# Fitting a minibinder to a HicB-like antitoxin domain

The target surface covered by this binder combines an exposed strand, helices bearing tyrosine and tryptophan rings, and scattered acidic side chains. It belongs to a HicB-like antitoxin domain-containing protein from Eubacteriales.

Target sequence: MPITYPACFFKEENGYSVIFSDLNDLSTCDETFKGAMQMATDCLAGYLYWAKWDGEDIPLPSKQEKIDPDAIAKRIGFEPGPSLIIPITVDVDDYANIYFKSQLNQ

Starting binder, a helical protein of 73 residues: MKKSREDRMLELLRELLKSDDPEKLLEESKEARKEVGPRRLEEMGLDPKDPKVQEIQRLMVKVIRKVARERRQ

Folding the sequences together gives this model.
């Protein structure tokens, strides 16, 4: 079952930083936009998988309109600058079948 | 600028695999907010299905939640 979280992409001097404000400011980065998209999907899947493993309640995704990039930048210490909110979708079970599943599901 | 961000992360992961207290090492690291997913680990030459690697990934996620709770207080 796919799940979607909004991610805030901040343009930096040497690439992009990606922040999931709904997920405890989970972050990743890459030098390219395409790479940052791939890293965002990868880290979202890992975060959701292991948070469920630990039995933590996972916050529901915010509506994209509720995400405030300036507030996020202030909280994490980024200078105000260009940002973009992108919905990132992952099927955690499919991802886990590819990368995690060995003895943990048996 | 000699080492990439990926090279530093790989070095950290290897230190975590050898550590007696990897959670504490993560909490003290400036990399506490960053997470590396399983596909990226595989690209870096680590087996994401290895139980020791998975324990480290789980701890990374745990530390992210822990740090966020401390900042909210």
């Amino acid at each position: 079952m796919p799940i979607t979280y909004p991610a805030c992409f901040f343009k930096e001097e040497n690439g992009y930083s990606v922040i999931f404000s709904d997920l405890n400011d989970l972050s990743t980065c890459d030098e390219t936009f395409k790479g940052a998209m791939q890293m965002a999907t990868d880290c979202l899947a890992g975060y959701l998988y292991w948070a469920k493993w630990d039995g933590e309640d996972i916050p529901l995704p915010s509506k994209q309109e509720k995400i405030d990039p300036d507030a996020i930048a202030k909280r994490i210490g980024f200078e105000p600058g260009p940002s973009l909110i992108i919905p990132i979708t992952v099927d955690v079970d499919d991802y886990a079948n590819i990368y995690f599943k060995s003895q943990l599901n048996q | 600028m000699k080492k990439s961000r990926e090279d530093r992360m790989l070095e950290l992961l290897r230190e975590l695999l050898k550590s007696d207290d990897p959670e504490k090492l993560l909490e003290e690291s400036k990399e506490a907010r960053k997470e590396v997913g399983p596909r990226r680990l595989e690209e870096m030459g680590l087996d994401p299905k290895d139980p020791k690697v998975q324990e480290i990934q789980r701890l990374m996620v745990k530390v992210i939640r822990k740090v966020a709770r401390e900042r909210r207080q």

Every structure and outcome here comes from computation, and nothing has been measured. Each mutant is made from and compared with the incumbent, the best design so far, and its mutations carry forward only if it improves on that design.

## 1. P38F/Q54S

What happens when binder helices 3 and 4 change together? P38F/Q54S is expected to hurt. Originally, binder Pro38 rests against target Tyr95, Tyr99 and Phe100, while binder Gln54 touches target Trp50 and hydrogen-bonds to the Phe100 backbone. The mutant cannot be placed reliably, and neither mutation can be blamed alone.

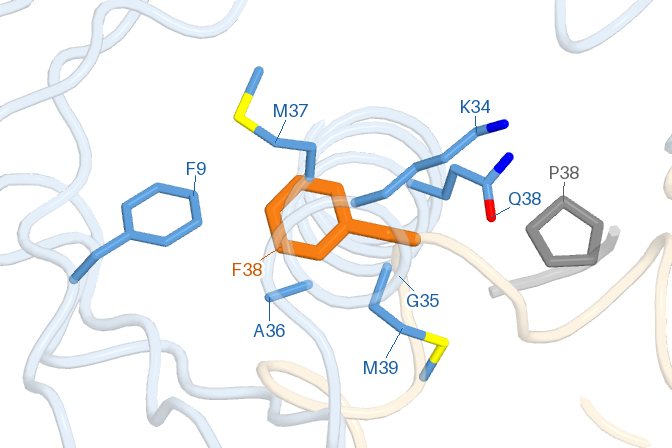
P38F laid onto the incumbent's pose, with the old side chain gray, the new one orange, and target residues including Met37, Gln38 and Met39 blue. Only one of the repeated predictions is pictured each time, with dashes for its possible hydrogen bonds; the text follows the consensus of the predictions, so the two can differ.

## 2. K49S

Does shortening a binder loop lysine matter? K49S is expected to make little difference, so it is not kept. Lysine lies along target Tyr99 through Ser102 and bonds to the Ile98 backbone, whereas serine only grazes Tyr99. A new hydrogen bond from binder Arg33 to the target's Asn24 backbone may offset the loss.

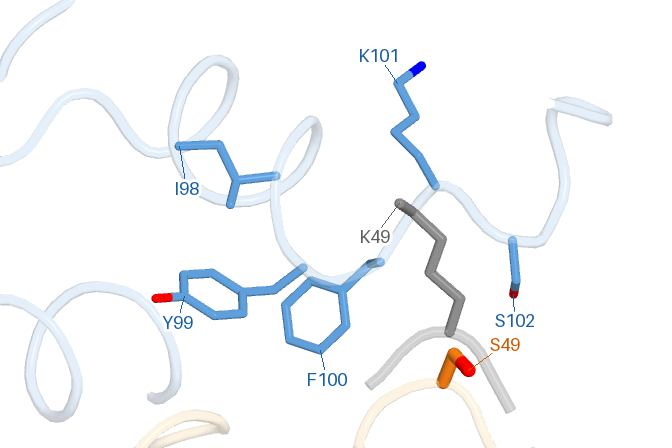
K49S beside target Ile98 through Ser102.

## 3. Q57M

How does methionine fare at position 57 in binder helix 4? In this design, Q57M is expected to hurt. Glutamine leans on target Trp50, and the mutant has no dependable binding position. Methionine usually suits aromatic neighbours, so the contacts leave this unexplained.

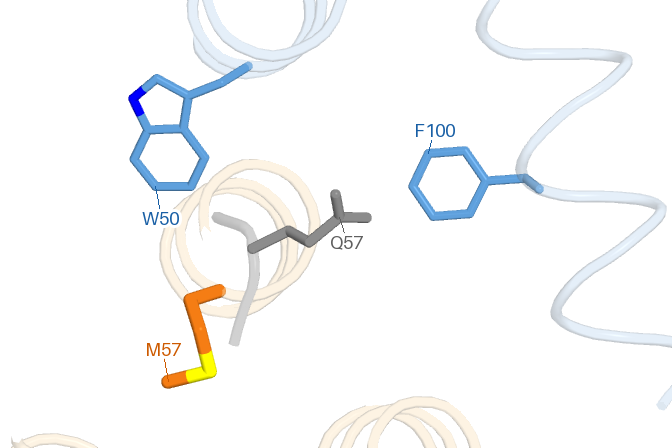
Q57M with target Trp50 and Phe100.

## 4. R40N

Can asparagine replace Arg40 in binder helix 3? R40N is expected to hurt. Arginine lies against target Met39, and its backbone bonds to target Asp42. The mutant's placement is uncertain, perhaps because asparagine lacks the reach to cover the methionine.

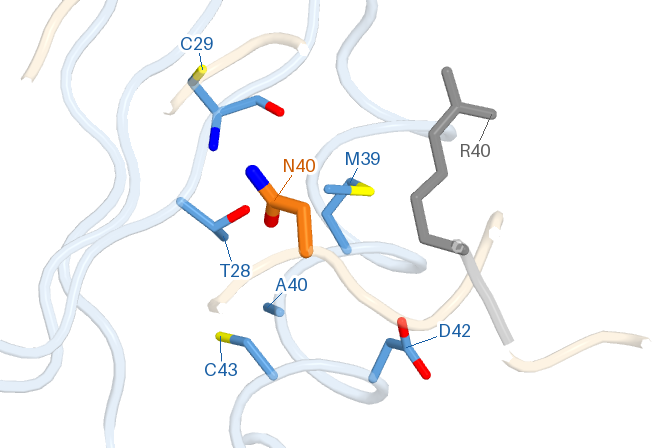
R40N overlaid on the incumbent's pose, near target Cys29, Met39 and Asp42.

## 5. E35N

What does asparagine do in the loop before binder helix 3? E35N is expected to help, and this mutant becomes the incumbent. Glutamate's packing against target Leu26 and Cys43 goes, but the backbone bond to target Ser27 stays and another forms to Thr28. Removing a negative charge near an acidic surface may contribute.

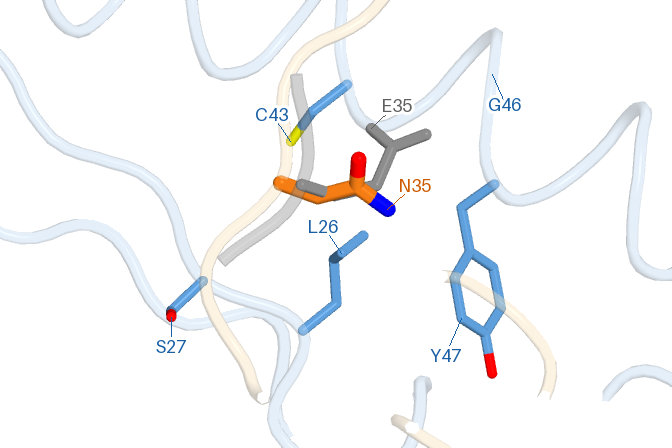
E35N among target Leu26, Ser27 and Cys43.

## 6. K34H/K49H

What if two binder lysines become histidines? K34H/K49H is expected to be roughly neutral and is set aside. His34, in helix 2, turns a glancing contact with target Ser27 into a hydrogen bond. His49 trades lysine's bond to target Ile98 for bonds to Tyr99, Ser102 and Gln103. Binder Asn35 loses its bonds to the target strand, possibly cancelling the gains.

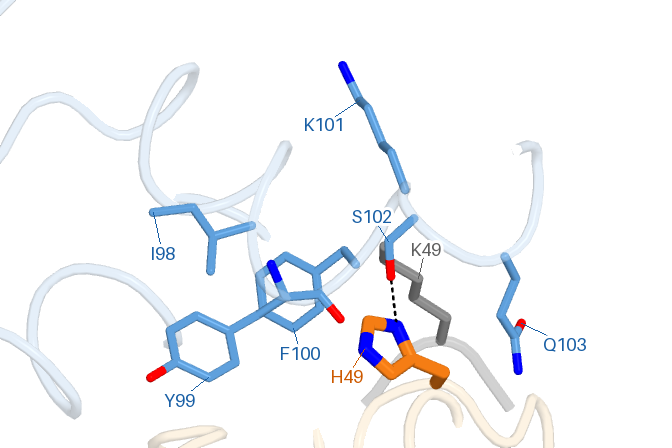
K49H alongside target Ile98 through Gln103.

## 7. R58F

Would an aromatic ring suit position 58 in binder helix 4? R58F is expected to hurt. Arginine lies against target Trp50 and Trp53 and forms a salt bridge with target Asp54. Phenylalanine cannot pair with that charge, which may be why no convincing complex emerges.

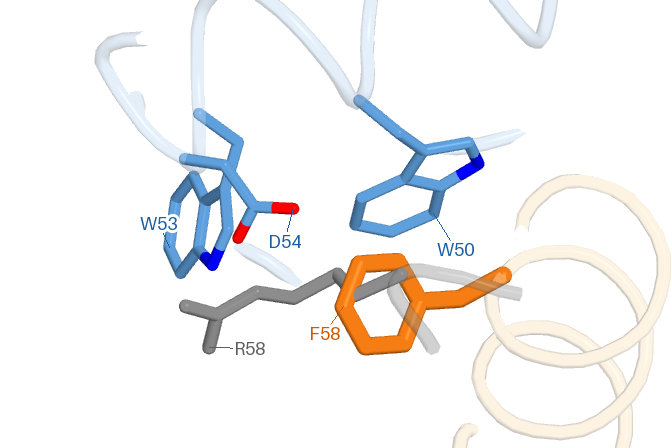
R58F with target Trp50, Trp53 and Asp54.

## 8. I64M

How does an unbranched side chain do at position 64 in binder helix 4? I64M is expected to hurt badly. Isoleucine sits against target Asn24 and Tyr47, while the mutant has no reliable fit. Methionine may be too long or flexible for this spot.

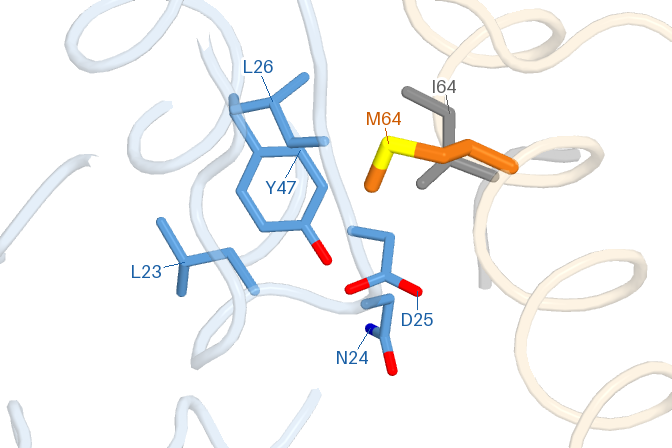
I64M superimposed on the incumbent's pose, near target Asn24, Leu26 and Tyr47.

## 9. R39P

What follows from a proline at position 39 in binder helix 3? R39P is expected to hurt severely. Arginine contacts target Gln38 and Tyr99, and without it the arrangement is uncertain. Proline lacks both a long side chain and a backbone hydrogen-bond donor, and either could matter.

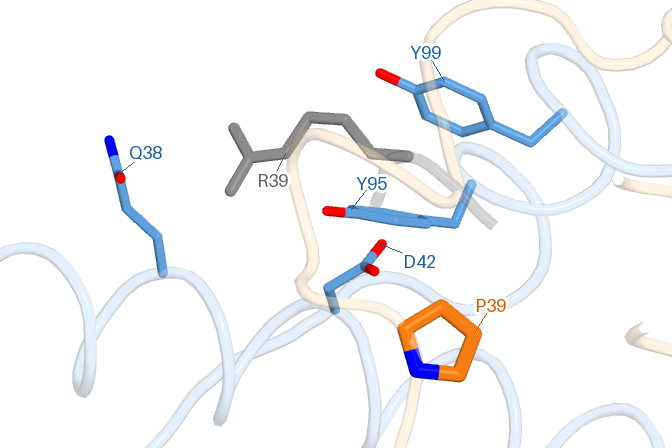
R39P set on the incumbent's pose, with target Gln38, Asp42 and Tyr99.

## 10. P38A

Can alanine stand in for binder Pro38? P38A is expected to hurt. Proline nestles among target Asp42, Tyr95, Tyr99 and Phe100, whereas the mutant cannot be positioned with confidence. Alanine probably offers the rings less surface and the start of helix 3 less rigidity.

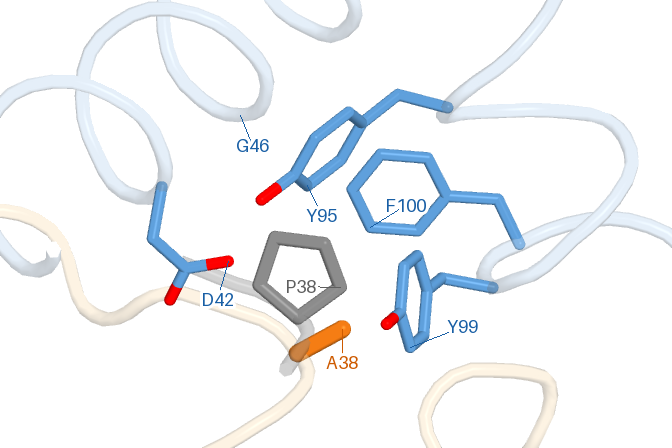
P38A overlaid on the incumbent's pose, among target Tyr95, Tyr99 and Phe100.

## 11. P38Y

What about tyrosine there? P38Y is expected to hurt greatly. Proline's aromatic contacts again give way to an uncertain complex. With both alanine and tyrosine disfavoured, the site seems to prefer proline's compact ring.

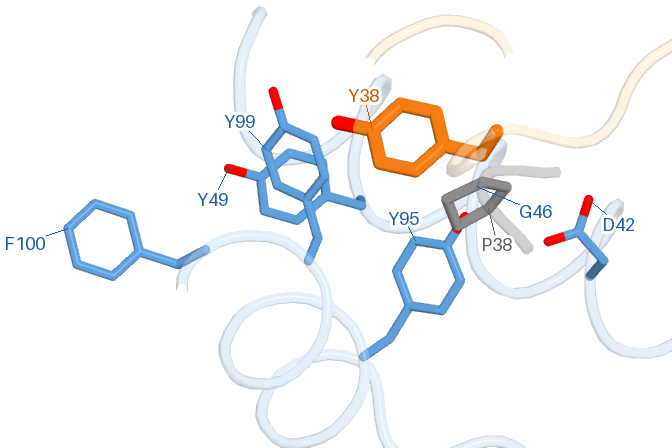
P38Y with target Asp42, Tyr95, Tyr99 and Phe100.

## 12. Q54N

Does trimming one carbon from binder Gln54 matter? Q54N is expected to hurt. Asparagine still touches target Trp50 and meets Phe100 and Gln103, but loses the bond to the Phe100 backbone. The binder shifts, and its Arg33 releases target Asp25 and Ser27. That may outweigh gains such as a salt bridge from binder Arg40 to target Asp30.

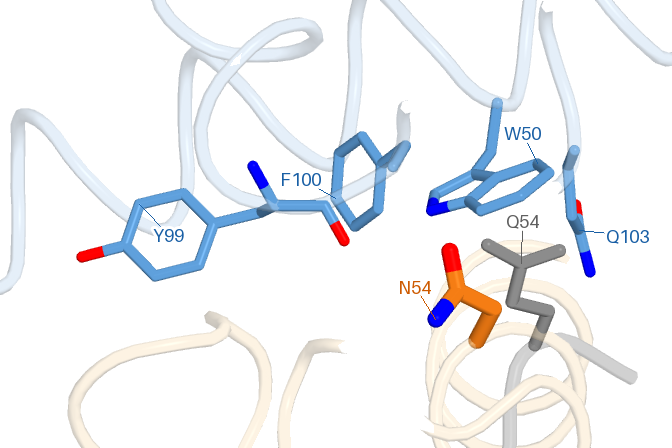
Q54N near target Trp50, Phe100 and Gln103.

## 13. K49S

How does serine at 49 fare now that the binder carries Asn35? This time K49S is expected to help, and it joins the incumbent. Lysine's contacts with target Ile98 through Lys101 give way to a hydrogen bond to Ser102. Binder Pro48 now reaches target Phe100, and binder Arg39 reaches target Tyr95, suggesting that the smaller residue lets the binder settle differently in this background.

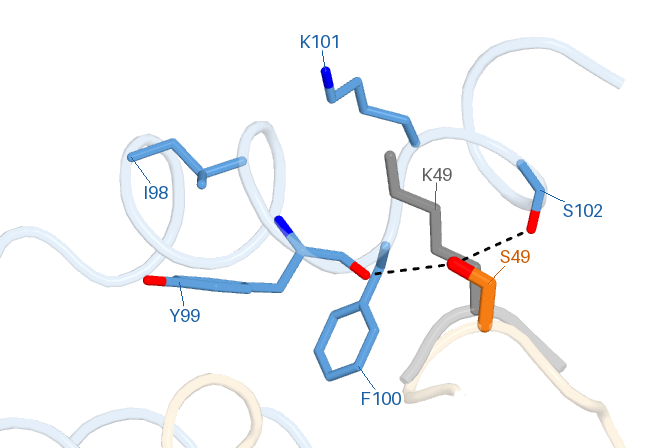
K49S next to target Ile98 through Ser102.

## 14. R39I

Can a hydrophobic residue take over from binder Arg39? R39I is expected to hurt badly. Arginine lies against target Tyr95 and Tyr99, its backbone bonded to Asp42. The mutant finds no trustworthy position, plausibly because isoleucine lacks arginine's reach and charge.

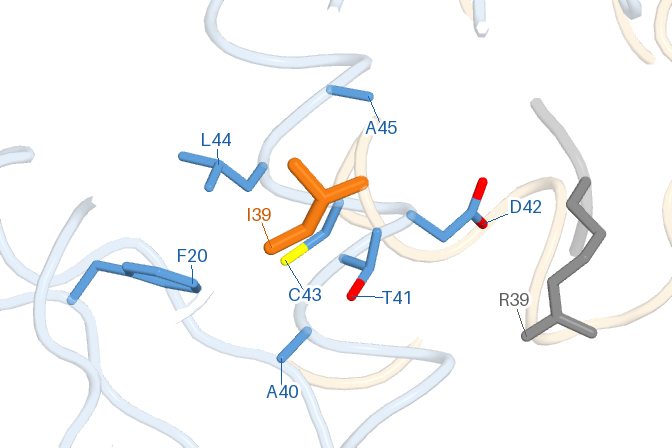
R39I laid onto the incumbent's pose, near target Thr41, Asp42 and Cys43.

## 15. I64T

What does threonine do at binder position 64? I64T is expected to help and is carried forward. Isoleucine touches target Asn24, Leu26 and Tyr47, while threonine keeps only Tyr47. Binder Asn35 loses its strand bonds, but binder Arg39 gains packing against target Met39 and Asp42, and binder Arg40 bonds to the target's Cys29 backbone. Given methionine's result, a short, branched residue may seat the binder better.

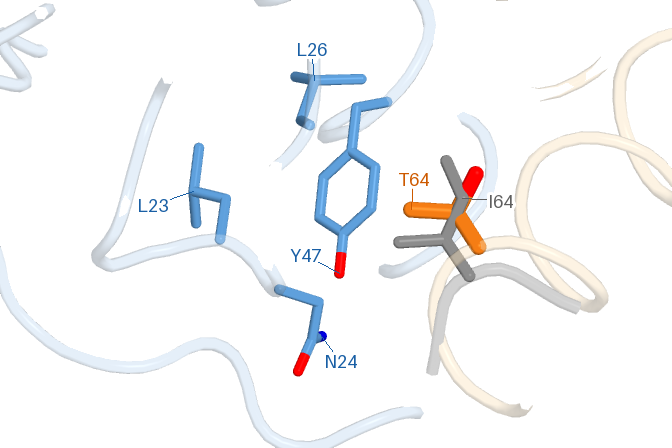
I64T beside target Asn24, Leu26 and Tyr47.

## 16. L16A

What comes of shrinking a leucine in binder helix 1? L16A is expected to hurt severely. Neither residue touches the target consistently, yet binder Arg39, Thr64 and Arg71 lose contact with target Tyr99, Tyr47 and Asp25, respectively. The leucine probably supports the fold that positions them.

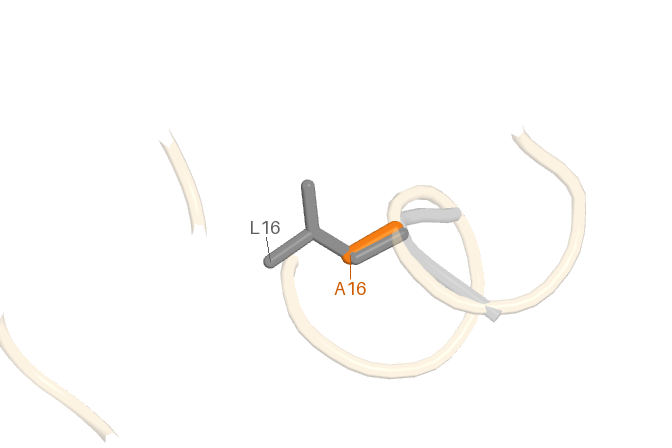
L16A, with the old binder laid onto the new pose and no target residue close enough to draw.

## 17. R39I

How does isoleucine at 39 fare with binder Thr64 in place? R39I is again expected to hurt greatly. Arginine here contacts target Met39, Asp42 and Tyr99, and the mutant's placement remains doubtful. The preference for arginine appears to hold across backgrounds.

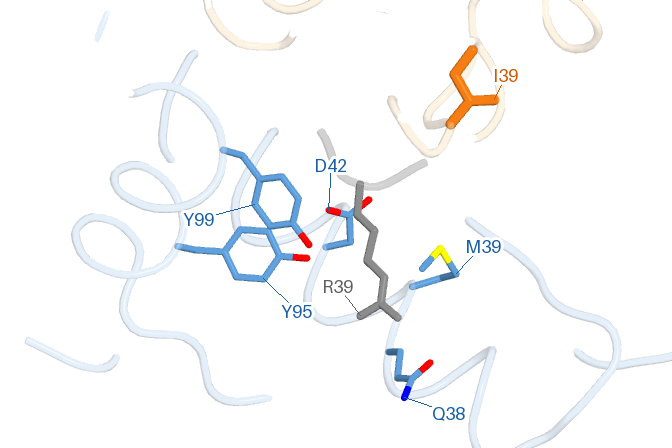
R39I superimposed on the incumbent's pose, with target Met39, Asp42 and Tyr99.

## 18. Q57M/A68G

What if methionine and glycine enter binder helix 4 together? Q57M/A68G is expected to help greatly, giving a new incumbent. Met57 keeps glutamine's packing against target Trp50 and Phe100 without the hydrogen bond to Trp50. Gly68 only brushes target Asn24, where alanine rests against it. Binder Arg39, Gln54 and Thr64 gain contacts with target Tyr95, Ser102 and Leu26, respectively. Q57M alone is unfavourable in the starting design, so the benefit could come from glycine, the pairing or the changed background.

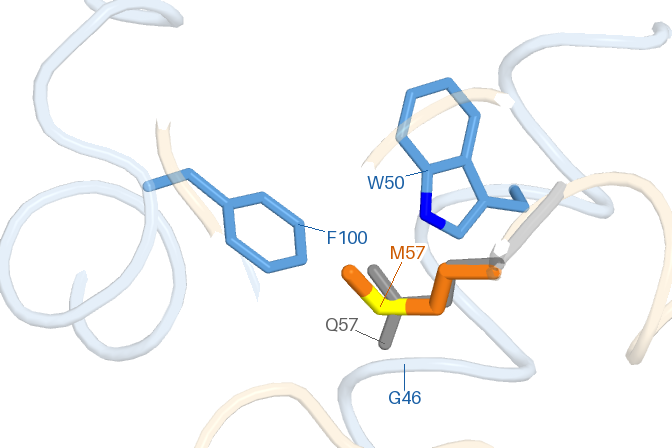
Q57M with target Gly46, Trp50 and Phe100.

## What this target wants

The best design carries E35N/K49S/Q57M/I64T/A68G. It has a confidently modelled interface and is predicted to bind far better than the start.

Final sequence: MKKSREDRMLELLRELLKSDDPEKLLEESKEARKNVGPRRLEEMGLDPSDPKVQEIMRLMVKVTRKVGRERRQ

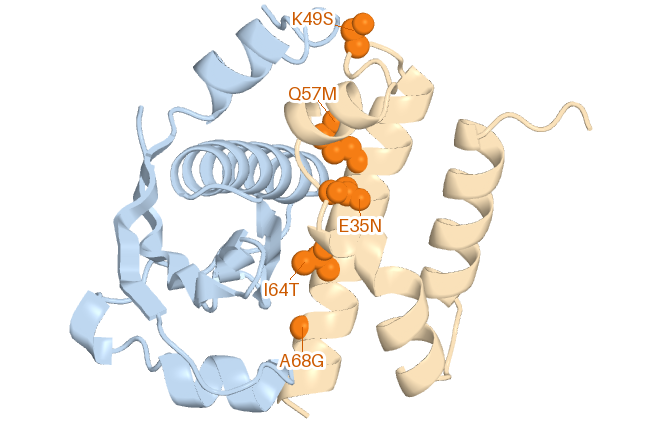
The whole final complex, with the target pale blue, the binder pale orange and side chains that differ from the start as orange spheres.

In binder helix 3, the predictions favour proline at 38 against target Tyr95, Tyr99 and Phe100, followed by arginines at 39 and 40. Both arginine backbones bond to target Asp42, while Arg39 covers the target's tyrosines and Arg40 pairs with target Asp30.

In helix 4, they favour long side chains around target Trp50: glutamine at 54, methionine at 57 when accompanied by glycine at 68, and arginine at 58 to reach target Asp54. Smaller polar residues are preferred at 64, facing target Leu26 and Tyr47, and at loop positions 35 and 49, the latter only once Asn35 is present. Binder Val61 adds aromatic contacts, and binder Arg65, Arg71 and Arg72 pair with target Glu56 or Asp25, though no mutant tests these positions.

The predictions argue against replacing binder Pro38, Arg39, Arg40 or Arg58, shortening Gln54, lengthening residue 64 or trimming Leu16. They also favour judging each mutation in context, since one that is neutral in one design can help in another.